The target was the ribosomal protein S18 acetylase RimI-like enzyme from Paenibacillus.

Target sequence: MEGNLKLRPAAETDWPLVHRLIIEAFREYEGVLVPQSGALRETVASIRETVSGRGGALIAETADGSAALGTALHYVVEKHLYVGRVSVVPAARGQGVGKALMLEMERIAREAGLAEIRVSVRLSLPDNVAFYERLGYEAFDHVFYPDRTDSWYEMRKRLGAALSESD

Starting minibinder sequence: LRDYDDDYEAVVRRREDGSIVIYFDENYSLYDLELSENLKEELNEVFDSEGEDEVILTVKELKELAEKQ

Structure prediction before any mutation:
Amino acid sequence: MEGNLKLRPAAETDWPLVHRLIIEAFREYEGVLVPQSGALRETVASIRETVSGRGGALIAETADGSAALGTALHYVVEKHLYVGRVSVVPAARGQGVGKALMLEMERIAREAGLAEIRVSVRLSLPDNVAFYERLGYEAFDHVFYPDRTDSWYEMRKRLGAALSESD
Amino acid sequence: LRDYDDDYEAVVRRREDGSIVIYFDENYSLYDLELSENLKEELNEVFDSEGEDEVILTVKELKELAEKQ
């Protein structure tokens, strides 16, 4: 793959694209994850509702803009930025797209004055836990689905720039 | 609220500091500050009557508790 990634915020006309990227990234888990991923139930309307107020989405593209490679949603909860539906299309995996998305989310959170950023990660997908751990996230809660077929970590990274060091 | 079926089961947890969180799936939760005082009061009564700090409630049950008054 040539060139660098380009990240941009989603515009009002991009919500269908964001939806398609989420579905494309999570489609391979249909019939595999139990319970099924909530990402597969997203619609344009549900995405817009999720990010309404103090939220949005990032879109990762090839540097020339010829292909969309991934997306992630973000919104403010209390004093943290929540990042969800981190999505990288299968053909673009292993190329740093997820890392680029998360690093930009951290910049967004710092600029908004937020103390931390949080994600949720299924334990049945252990490579995802390792991915966030390498970026400096740590688990702080562990939740099981009602039928206990799967569980997830709530993970967080505290952002030093948002906190006063001179307490 | 998100569009979940009325029979969808959520995990409702009361944390050690007394705060309540409602987990729907790995990417959608409602945190204590987002919950009405009425709903929190009703959920605390459920926790106390069950003798538990975690319960499973359907979306329908949560809506009914939120409208109870």
């Amino acid at each position: 793959m040539e060139g660098n990634l380009k990240l941009r915020p989603a515009a009002e006309t991009d919500w269908p694209l964001v939806h398609r990227l989420i579905i494309e990234a999570f489609r391979e888990y249909e019939g595999v994850l139990v319970p099924q991923s909530g990402a597969l139930r997203e619609t344009v309307a549900s995405i817009r509702e999720t990010v309404s107020g103090r939220g949005g989405a990032l879109i990762a593209e090839t540097a020339d803009g010829s292909a969309a490679l991934g997306t992630a949603l973000h919104y403010v909860v209390e004093k943290h930025l929540y990042v969800g539906r981190v999505s990288v299309v299968p053909a673009a995996r292993g190329q740093g797209v997820g890392k680029a998305l998360m690093l930009e989310m951290e910049r967004i959170a710092r600029e908004a004055g937020l103390a931390e950023i949080r994600v949720s990660v299924r334990l049945s997908l252990p490579d995802n836990v390792a991915f966030y751990e390498r970026l400096g996230y740590e688990a702080f809660d562990h939740v099981f689905y009602p039928d206990r077929t799967d569980s997830w970590y709530e993970m967080r990274k505290r952002l030093g720039a948002a906190l006063s060091e001179s307490d | 609220l998100r569009d979940y079926d009325d029979d969808y089961e959520a995990v409702v947890r009361r944390r050690e500091d007394g705060s309540i969180v409602i987990y729907f799936d790995e990417n959608y939760s409602l945190y204590d500050l987002e919950l009405s005082e009425n709903l929190k009061e009703e959920l605390n009564e459920v926790f106390d009557s069950e003798g538990e700090d975690e319960v499973i409630l359907t979306v329908k049950e949560l809506k009914e508790l939120a409208e109870k008054q």

All structures and binding outcomes described here were predicted by computation, and none was measured.

## Mutant 1: N27G

Binder loop residue N27 lay against target R85 and hydrogen-bonded to its backbone. With glycine in its place, predicted affinity increased greatly. The G27 backbone formed a hydrogen bond to target S120, and binder D25 traded its salt bridge with target R85 for a hydrogen bond to Y145. Binder E26 lost its backbone bonds to target Y82 and S120. Glycine's flexibility may have let the loop settle with less strain. This mutant became the parent sequence.

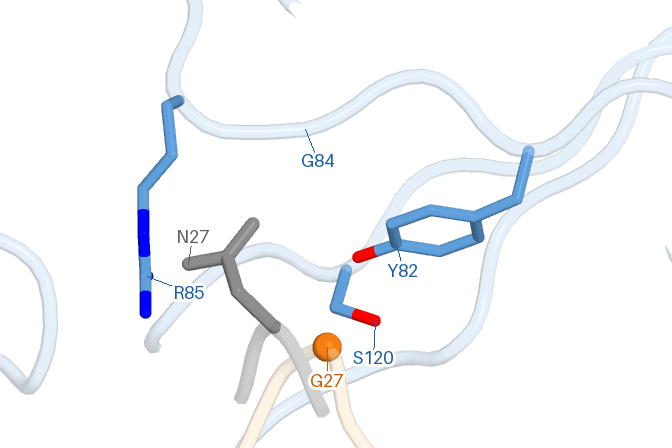
N27G is shown near target Y82, G84, R85 and S120, with the old side chain in gray, the new residue in orange and target residues in blue. In every panel, a dashed line is a polar contact in that particular model; the description keeps to bonds found in a majority of the models.

## Mutant 2: L33S

L33, in a binder loop, rested on target E78. Serine left predicted affinity essentially unchanged, and the parent sequence was kept. S33 still touched E78 and added a backbone hydrogen bond to it, while binder D25 shifted from target Y145 toward G38 and R85. A large hydrophobic side chain appeared unnecessary beside this acidic residue.

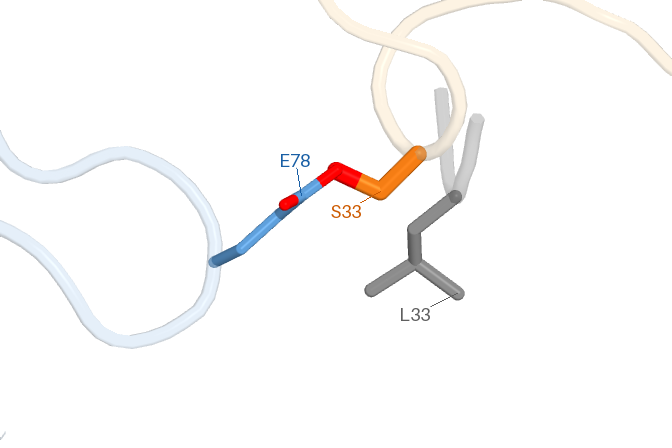
L33S is shown beside target E78.

## Mutant 3: E26F+Y31V

Both positions lay in binder loops. E26 formed a salt bridge with target R122 and contacted S120 and W152, while Y31 leaned on target V77 and H80. The calculation strongly disfavored the mutant, and no reliable binding mode emerged. Phenylalanine could not pair with the arginine's charge, and valine had less reach than tyrosine, so either change could have been responsible.

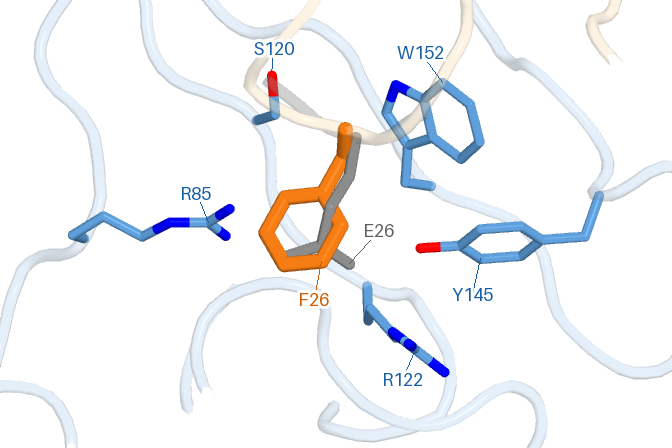
E26F is shown with target R85, S120, R122, Y145 and W152.

## Mutant 4: R2N+D25F

Binder loop residue R2 had no consistent target contact in the parent sequence. D25, on the second strand, touched target Y145 and hydrogen-bonded to it. The double mutant was much less likely to bind, by the model, which could not place it with confidence. Replacing a hydrogen-bonding carboxylate with a bulky ring seemed the likelier cause, although this mutant did not separate the two changes.

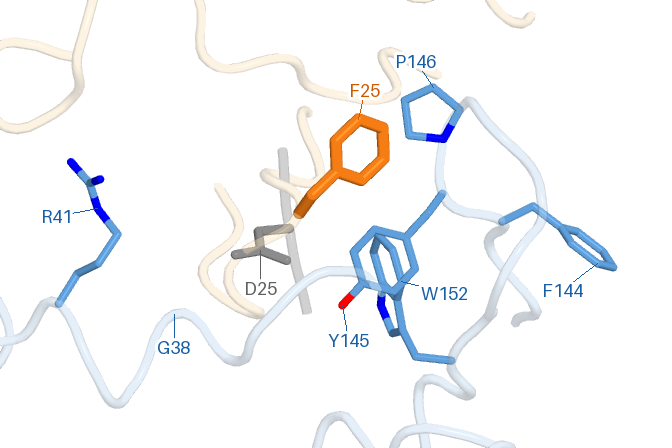
D25F is shown among target G38, R41, F144, Y145, P146 and W152.

## Mutant 5: Y23M+E26D

Y23, on the binder's second strand, hydrogen-bonded to target D141 and lay across V143, W152 and E154. Binder E26 was paired with target R122. Predicted affinity fell sharply, and the docking arrangement was uncertain. Methionine lacked the ring and hydroxyl, and aspartate held its charge on a shorter arm, so neighboring anchors may have been weakened together.

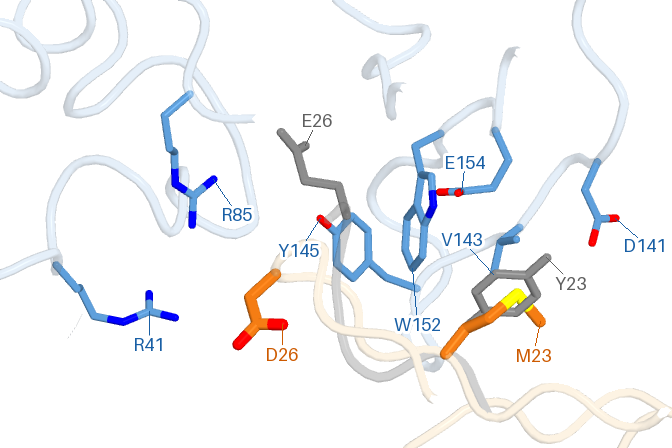
Y23M+E26D is overlaid on the parent's pose, with target R41, R85, D141, V143, Y145, W152 and E154.

## Mutant 6: D25F+L33A

Binder D25 was hydrogen-bonded to target Y145, and binder L33 touched target E78. This pair of mutations was predicted to destabilize the complex substantially. F25 lay against Y145 and P146 without the hydrogen bond, and A33 contacted E78, including through a backbone bond. Binder E26 left target W152 and met S37 and G38. Since a small residue at 33 had been tolerated in mutant 2, suspicion fell on F25, which may have displaced the adjacent loop.

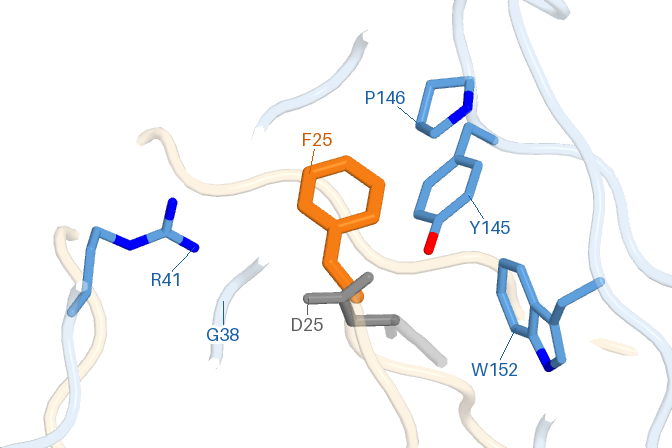
D25F is shown with target G38, R41, Y145, P146 and W152.

## Mutant 7: R2N

R2, near the binder's N terminus and without a regular partner on the target, was now mutated alone. The calculation neither favored nor disfavored the change, and the parent sequence stood. N2 likewise made no lasting contact. This pointed to D25F as the main liability in mutant 4.

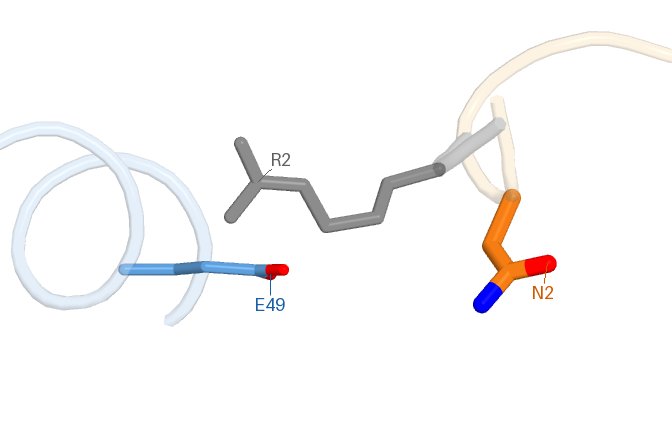
R2N is shown near target E49.

## Mutant 8: E26D+Y31L

Binder E26 contacted target S120, R122 and W152, and binder Y31 touched target V77 and H80. The mutant was predicted to bind more weakly. D26 kept the salt bridge to R122 and hydrogen-bonded to S120 and Y145, but L31 reached only V77, and binder D25 lost its bond to Y145. Preserving the charge was thus not enough in this combination; the shorter acid, the missing aromatic ring or both could have accounted for the decline.

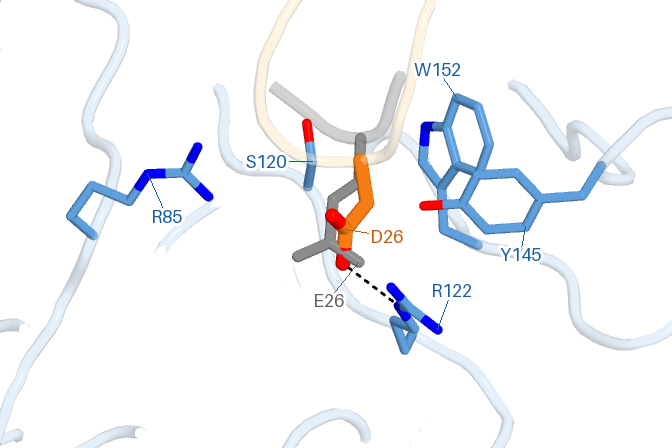
E26D is shown with target R85, S120, R122, Y145 and W152.

## Mutant 9: Y23V

The ring of binder Y23 covered target V143, W152 and E154, with its hydroxyl bonded to D141. Predicted affinity decreased with valine. V23 touched only W152, and on the binder's first strand V11 lost target V143 while R13 lost its bond to the H142 backbone. New salt bridges, from binder R2 to target E42 and binder R15 to target E78, did not compensate. Valine was probably too short to span this patch, and it had no polar group for D141.

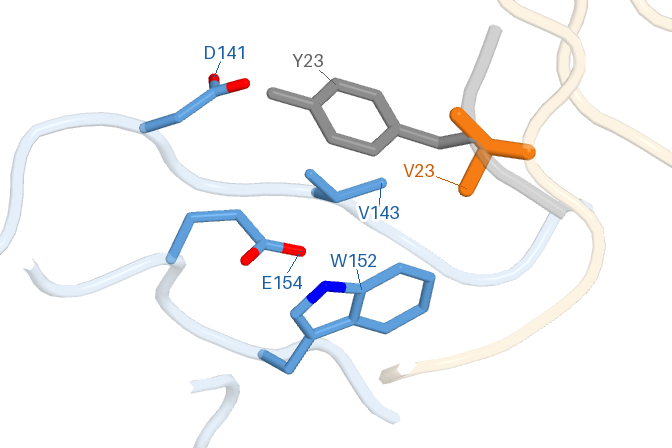
Y23V is shown with target D141, V143, W152 and E154.

## Mutant 10: L33I

Binder L33, which sat against target E78, was exchanged for its isomer. The result was less likely to bind, by the model. I33 still touched E78, but binder Y31 lost target H80 and binder D25 lost its hydrogen bond to target Y145, while binder R2 gained a salt bridge to target E42. Branching close to the backbone may have altered the loop's shape, though the local contacts offered little explanation.

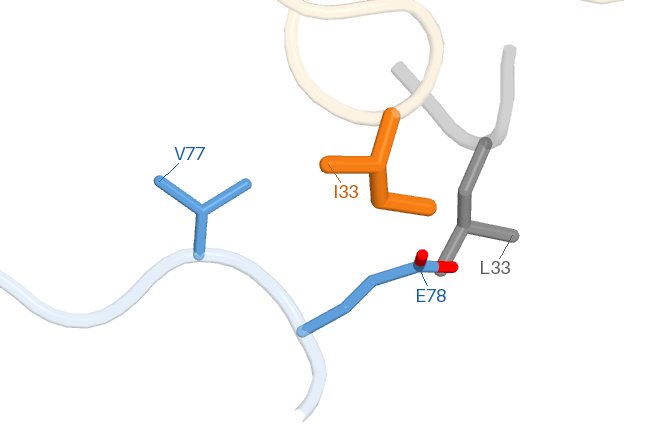
L33I is shown beside target V77 and E78.

## Mutant 11: G27D+L33F

Binder G27 made a backbone hydrogen bond to target S120, and binder L33 contacted target E78. Predicted affinity stayed about level, so neither mutation was carried forward. D27 formed a salt bridge with target R85 and hydrogen bonds to its backbone and to Y82, and F33 extended to V77. Binder Y23 and D25, however, lost their bonds to target D141 and Y145, respectively. Gains and losses may have cancelled, and position 27 could evidently accommodate an acidic side chain in this combination.

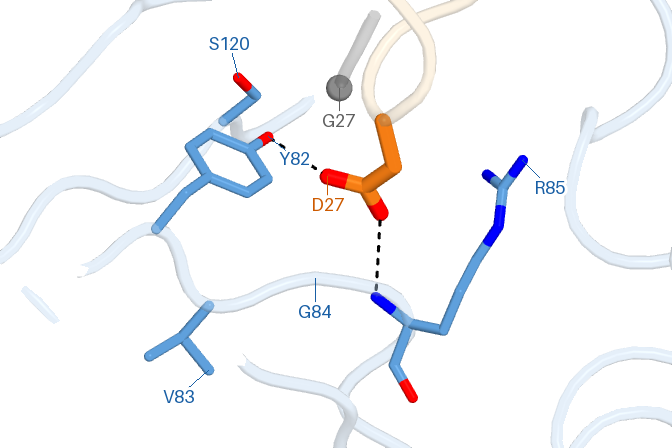
G27D is shown with target Y82, V83, G84, R85 and S120.

## Mutant 12: D25E+L33S

In the parent sequence, binder D25 hydrogen-bonded to target Y145 and binder L33 lay on target E78. The calculation favored this mutant, which became the new parent sequence. E25 formed a salt bridge with helical target residue R41 while remaining against Y145, and S33 bonded to E78 through both backbone and side chain. Binder Y31 gained a hydrogen bond to target R118, and binder R2 a salt bridge to target E42. Because L33S alone had been neutral, glutamate's longer reach plausibly contributed, either by itself or in concert with the serine.

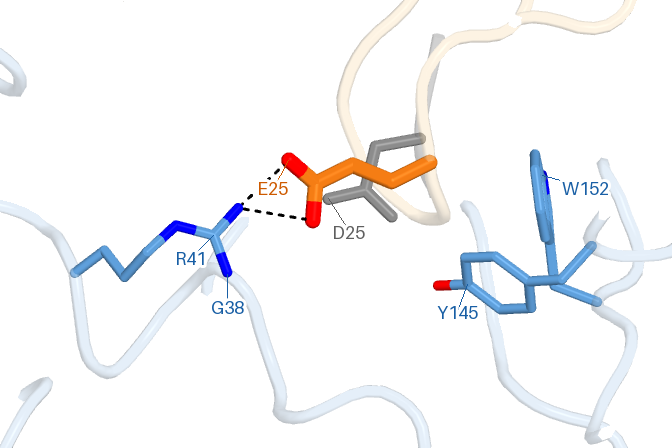
D25E is shown with target G38, R41, Y145 and W152.

## Mutant 13: E26D+Y28F

Binder E26 paired with target R122, touched S120 and W152, and made a backbone bond to Y145. Y28, on the binder's third strand, had no persistent target contact. The mutant was predicted to bind far more weakly. D26 now paired with target R85 and made a backbone bond to Y75, which F28 also touched. Binder Y31 lost target E78 and R118, and binder S33 lost its backbone bond to E78. The binder appeared to have slipped to another position, though the two mutations' roles could not be separated.

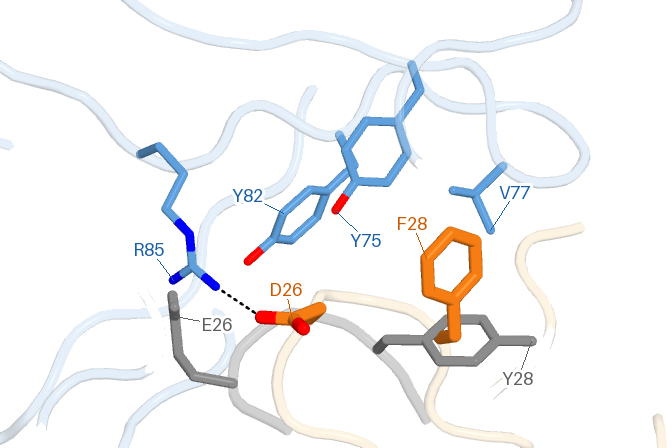
E26D+Y28F is shown with the parent binder overlaid on the new pose, near target Y75, V77, Y82 and R85.

## Mutant 14: R13L+E26S

R13, on the binder's first strand, formed a salt bridge with target D141 and a hydrogen bond to the H142 backbone. Binder E26 supplied the salt bridge to target R122. A large decrease in predicted affinity followed, and the model found no dependable placement. Neither leucine nor serine could replace the lost charges, which probably left the binder poorly anchored.

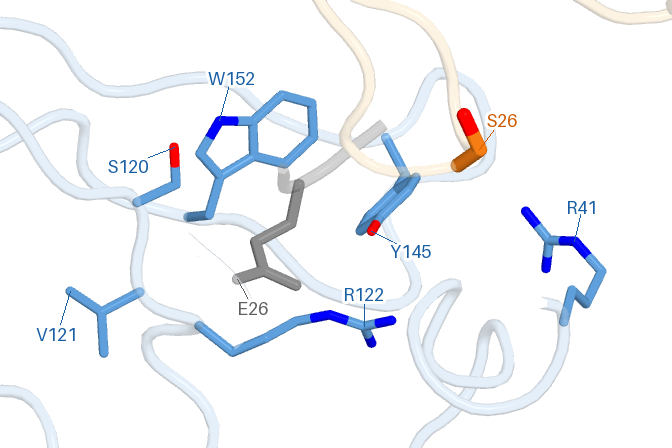
E26S is overlaid on the parent's pose, with target R41, S120, V121, R122, Y145 and W152.

## Mutant 15: E26T

Binder E26, lying against target S120 and W152 and paired with R122, was mutated on its own. Threonine made the binder much less likely to bind, by the model, and no convincing complex was obtained. Short, branched and neutral, it presumably offered neither the reach nor the charge this site required. The result made position 26 a plausible contributor to the earlier declines in which it had been changed.

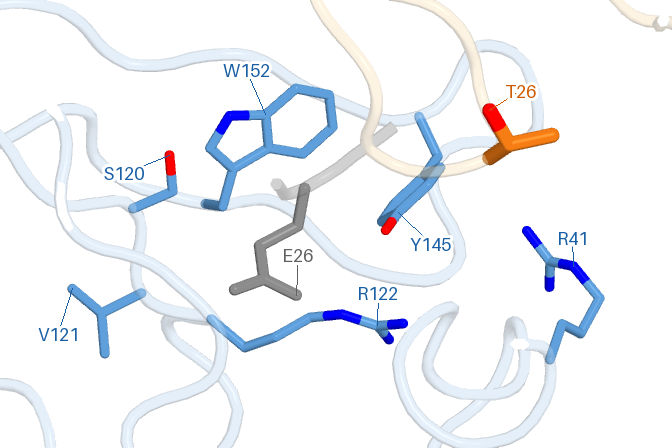
E26T is overlaid on the parent's pose, with target R41, S120, V121, R122, Y145 and W152.

## Mutant 16: G27N

In the current parent sequence, binder G27 only grazed target Y75, Y82 and S120. Restoring the original asparagine was predicted to destabilize the complex. N27 hydrogen-bonded to Y82 and touched R85, but binder Y31 lost its bond to target R118. Asparagine may have constrained the loop without the compensating salt bridge that aspartate had made in mutant 11. Added contacts did not by themselves raise predicted affinity.

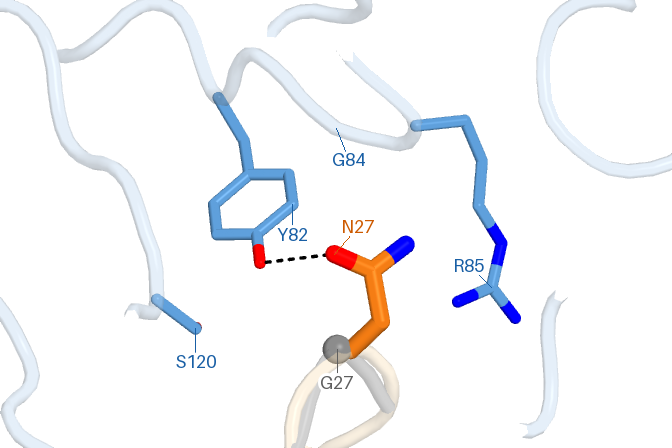
G27N is shown with target Y82, G84, R85 and S120.

## Mutant 17: Y23F+G27N

Binder Y23 hydrogen-bonded to target D141 through its hydroxyl, while binder G27 lightly brushed target Y75, Y82 and S120. This combination was strongly disfavored by the calculation. F23 stayed on V143, W152 and E154 but lost D141. N27 bonded to Y82 and the R85 backbone, and binder Y31 lost target E78 and R118. The decline exceeded that for G27N alone, suggesting that the tyrosine's hydroxyl mattered even when the ring was preserved.

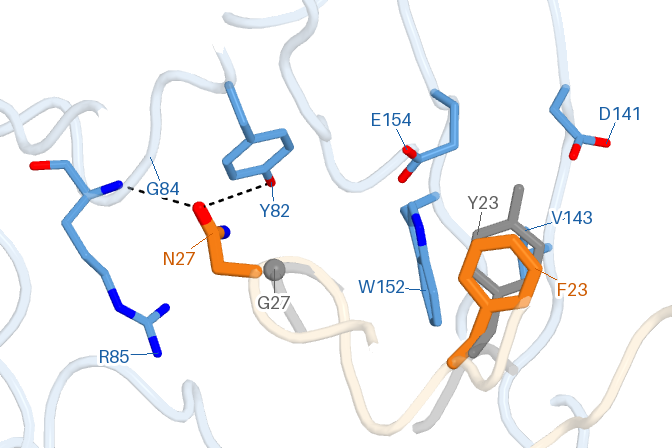
Y23F+G27N is shown with target Y82, G84, R85, D141, V143, W152 and E154.

## Mutant 18: Y23M+D32F

Binder Y23 spanned target D141, V143, W152 and E154, whereas binder loop residue D32 scarcely met target E78. The mutant was predicted to bind more weakly. M23 retained V143 and W152 but lost both acidic residues, and F32 remained marginal to the interface. Binder Y31 also lost target E78, H80 and R118. The decline was consistent with a need for tyrosine at 23, although F32 may have disturbed its neighbor Y31.

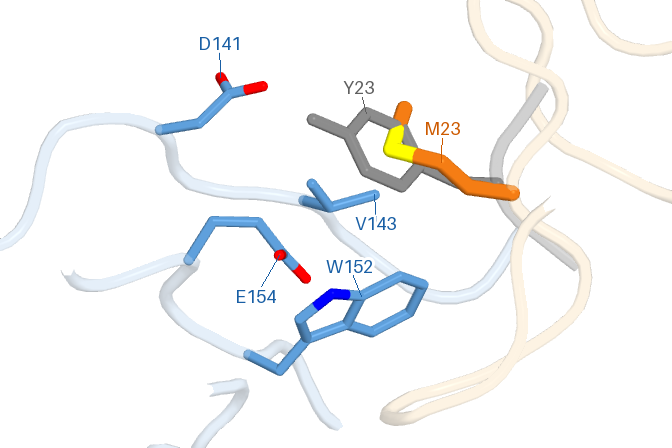
Y23M is shown with target D141, V143, W152 and E154.

## Final design and target preferences

The best design was mutant 12, carrying D25E+N27G+L33S. It was predicted to bind far more tightly than the starting sequence, with a confidently modelled interface.

Final sequence: LRDYDDDYEAVVRRREDGSIVIYFEEGYSLYDSELSENLKEELNEVFDSEGEDEVILTVKELKELAEKQ

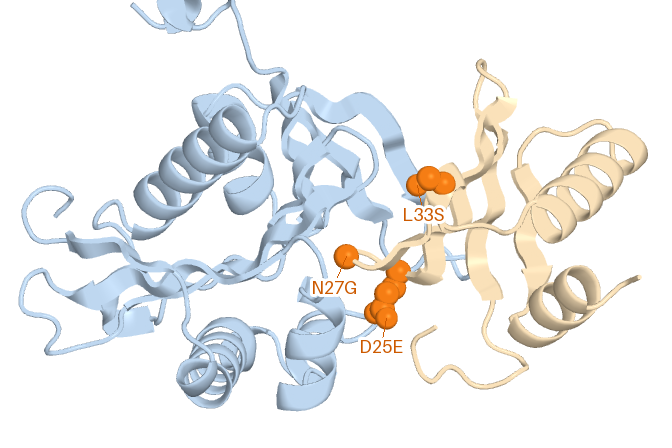
The final complex is shown with the target in pale blue, the binder in pale orange and the side chains that differ from the start as orange spheres.

The predictions favored an interface centered on the binder's second strand and the loop after it. Position 26 called for glutamate, paired with target R122 and lying against S120 and W152. Position 23 called for tyrosine, with its ring on target V143, W152 and E154 and its hydroxyl on D141. Every mutant that altered either position was disfavored. Glycine at 27 gave the largest predicted gain, and aspartate there was tolerated alongside L33F. Glutamate at 25, reaching target R41, was favored together with serine at 33, which bonded to target E78.

Around this core, the modelled complex retained binder R13 and R15 on target D141, binder Y31 on target V77, E78, H80 and R118, and binder E9, V11 and I56 on target P146. None of these was mutated alone, so their individual importance remained uncertain. Position 2 accepted asparagine when tested.

The predictions argued against shortening or neutralizing the acid at 26, removing the ring or hydroxyl at 23, and placing phenylalanine at 25, asparagine at 27 or isoleucine at 33. Overall, they favored long acidic side chains facing the target's arginines, a tyrosine bridging its mixed aromatic and acidic patch, and a flexible loop.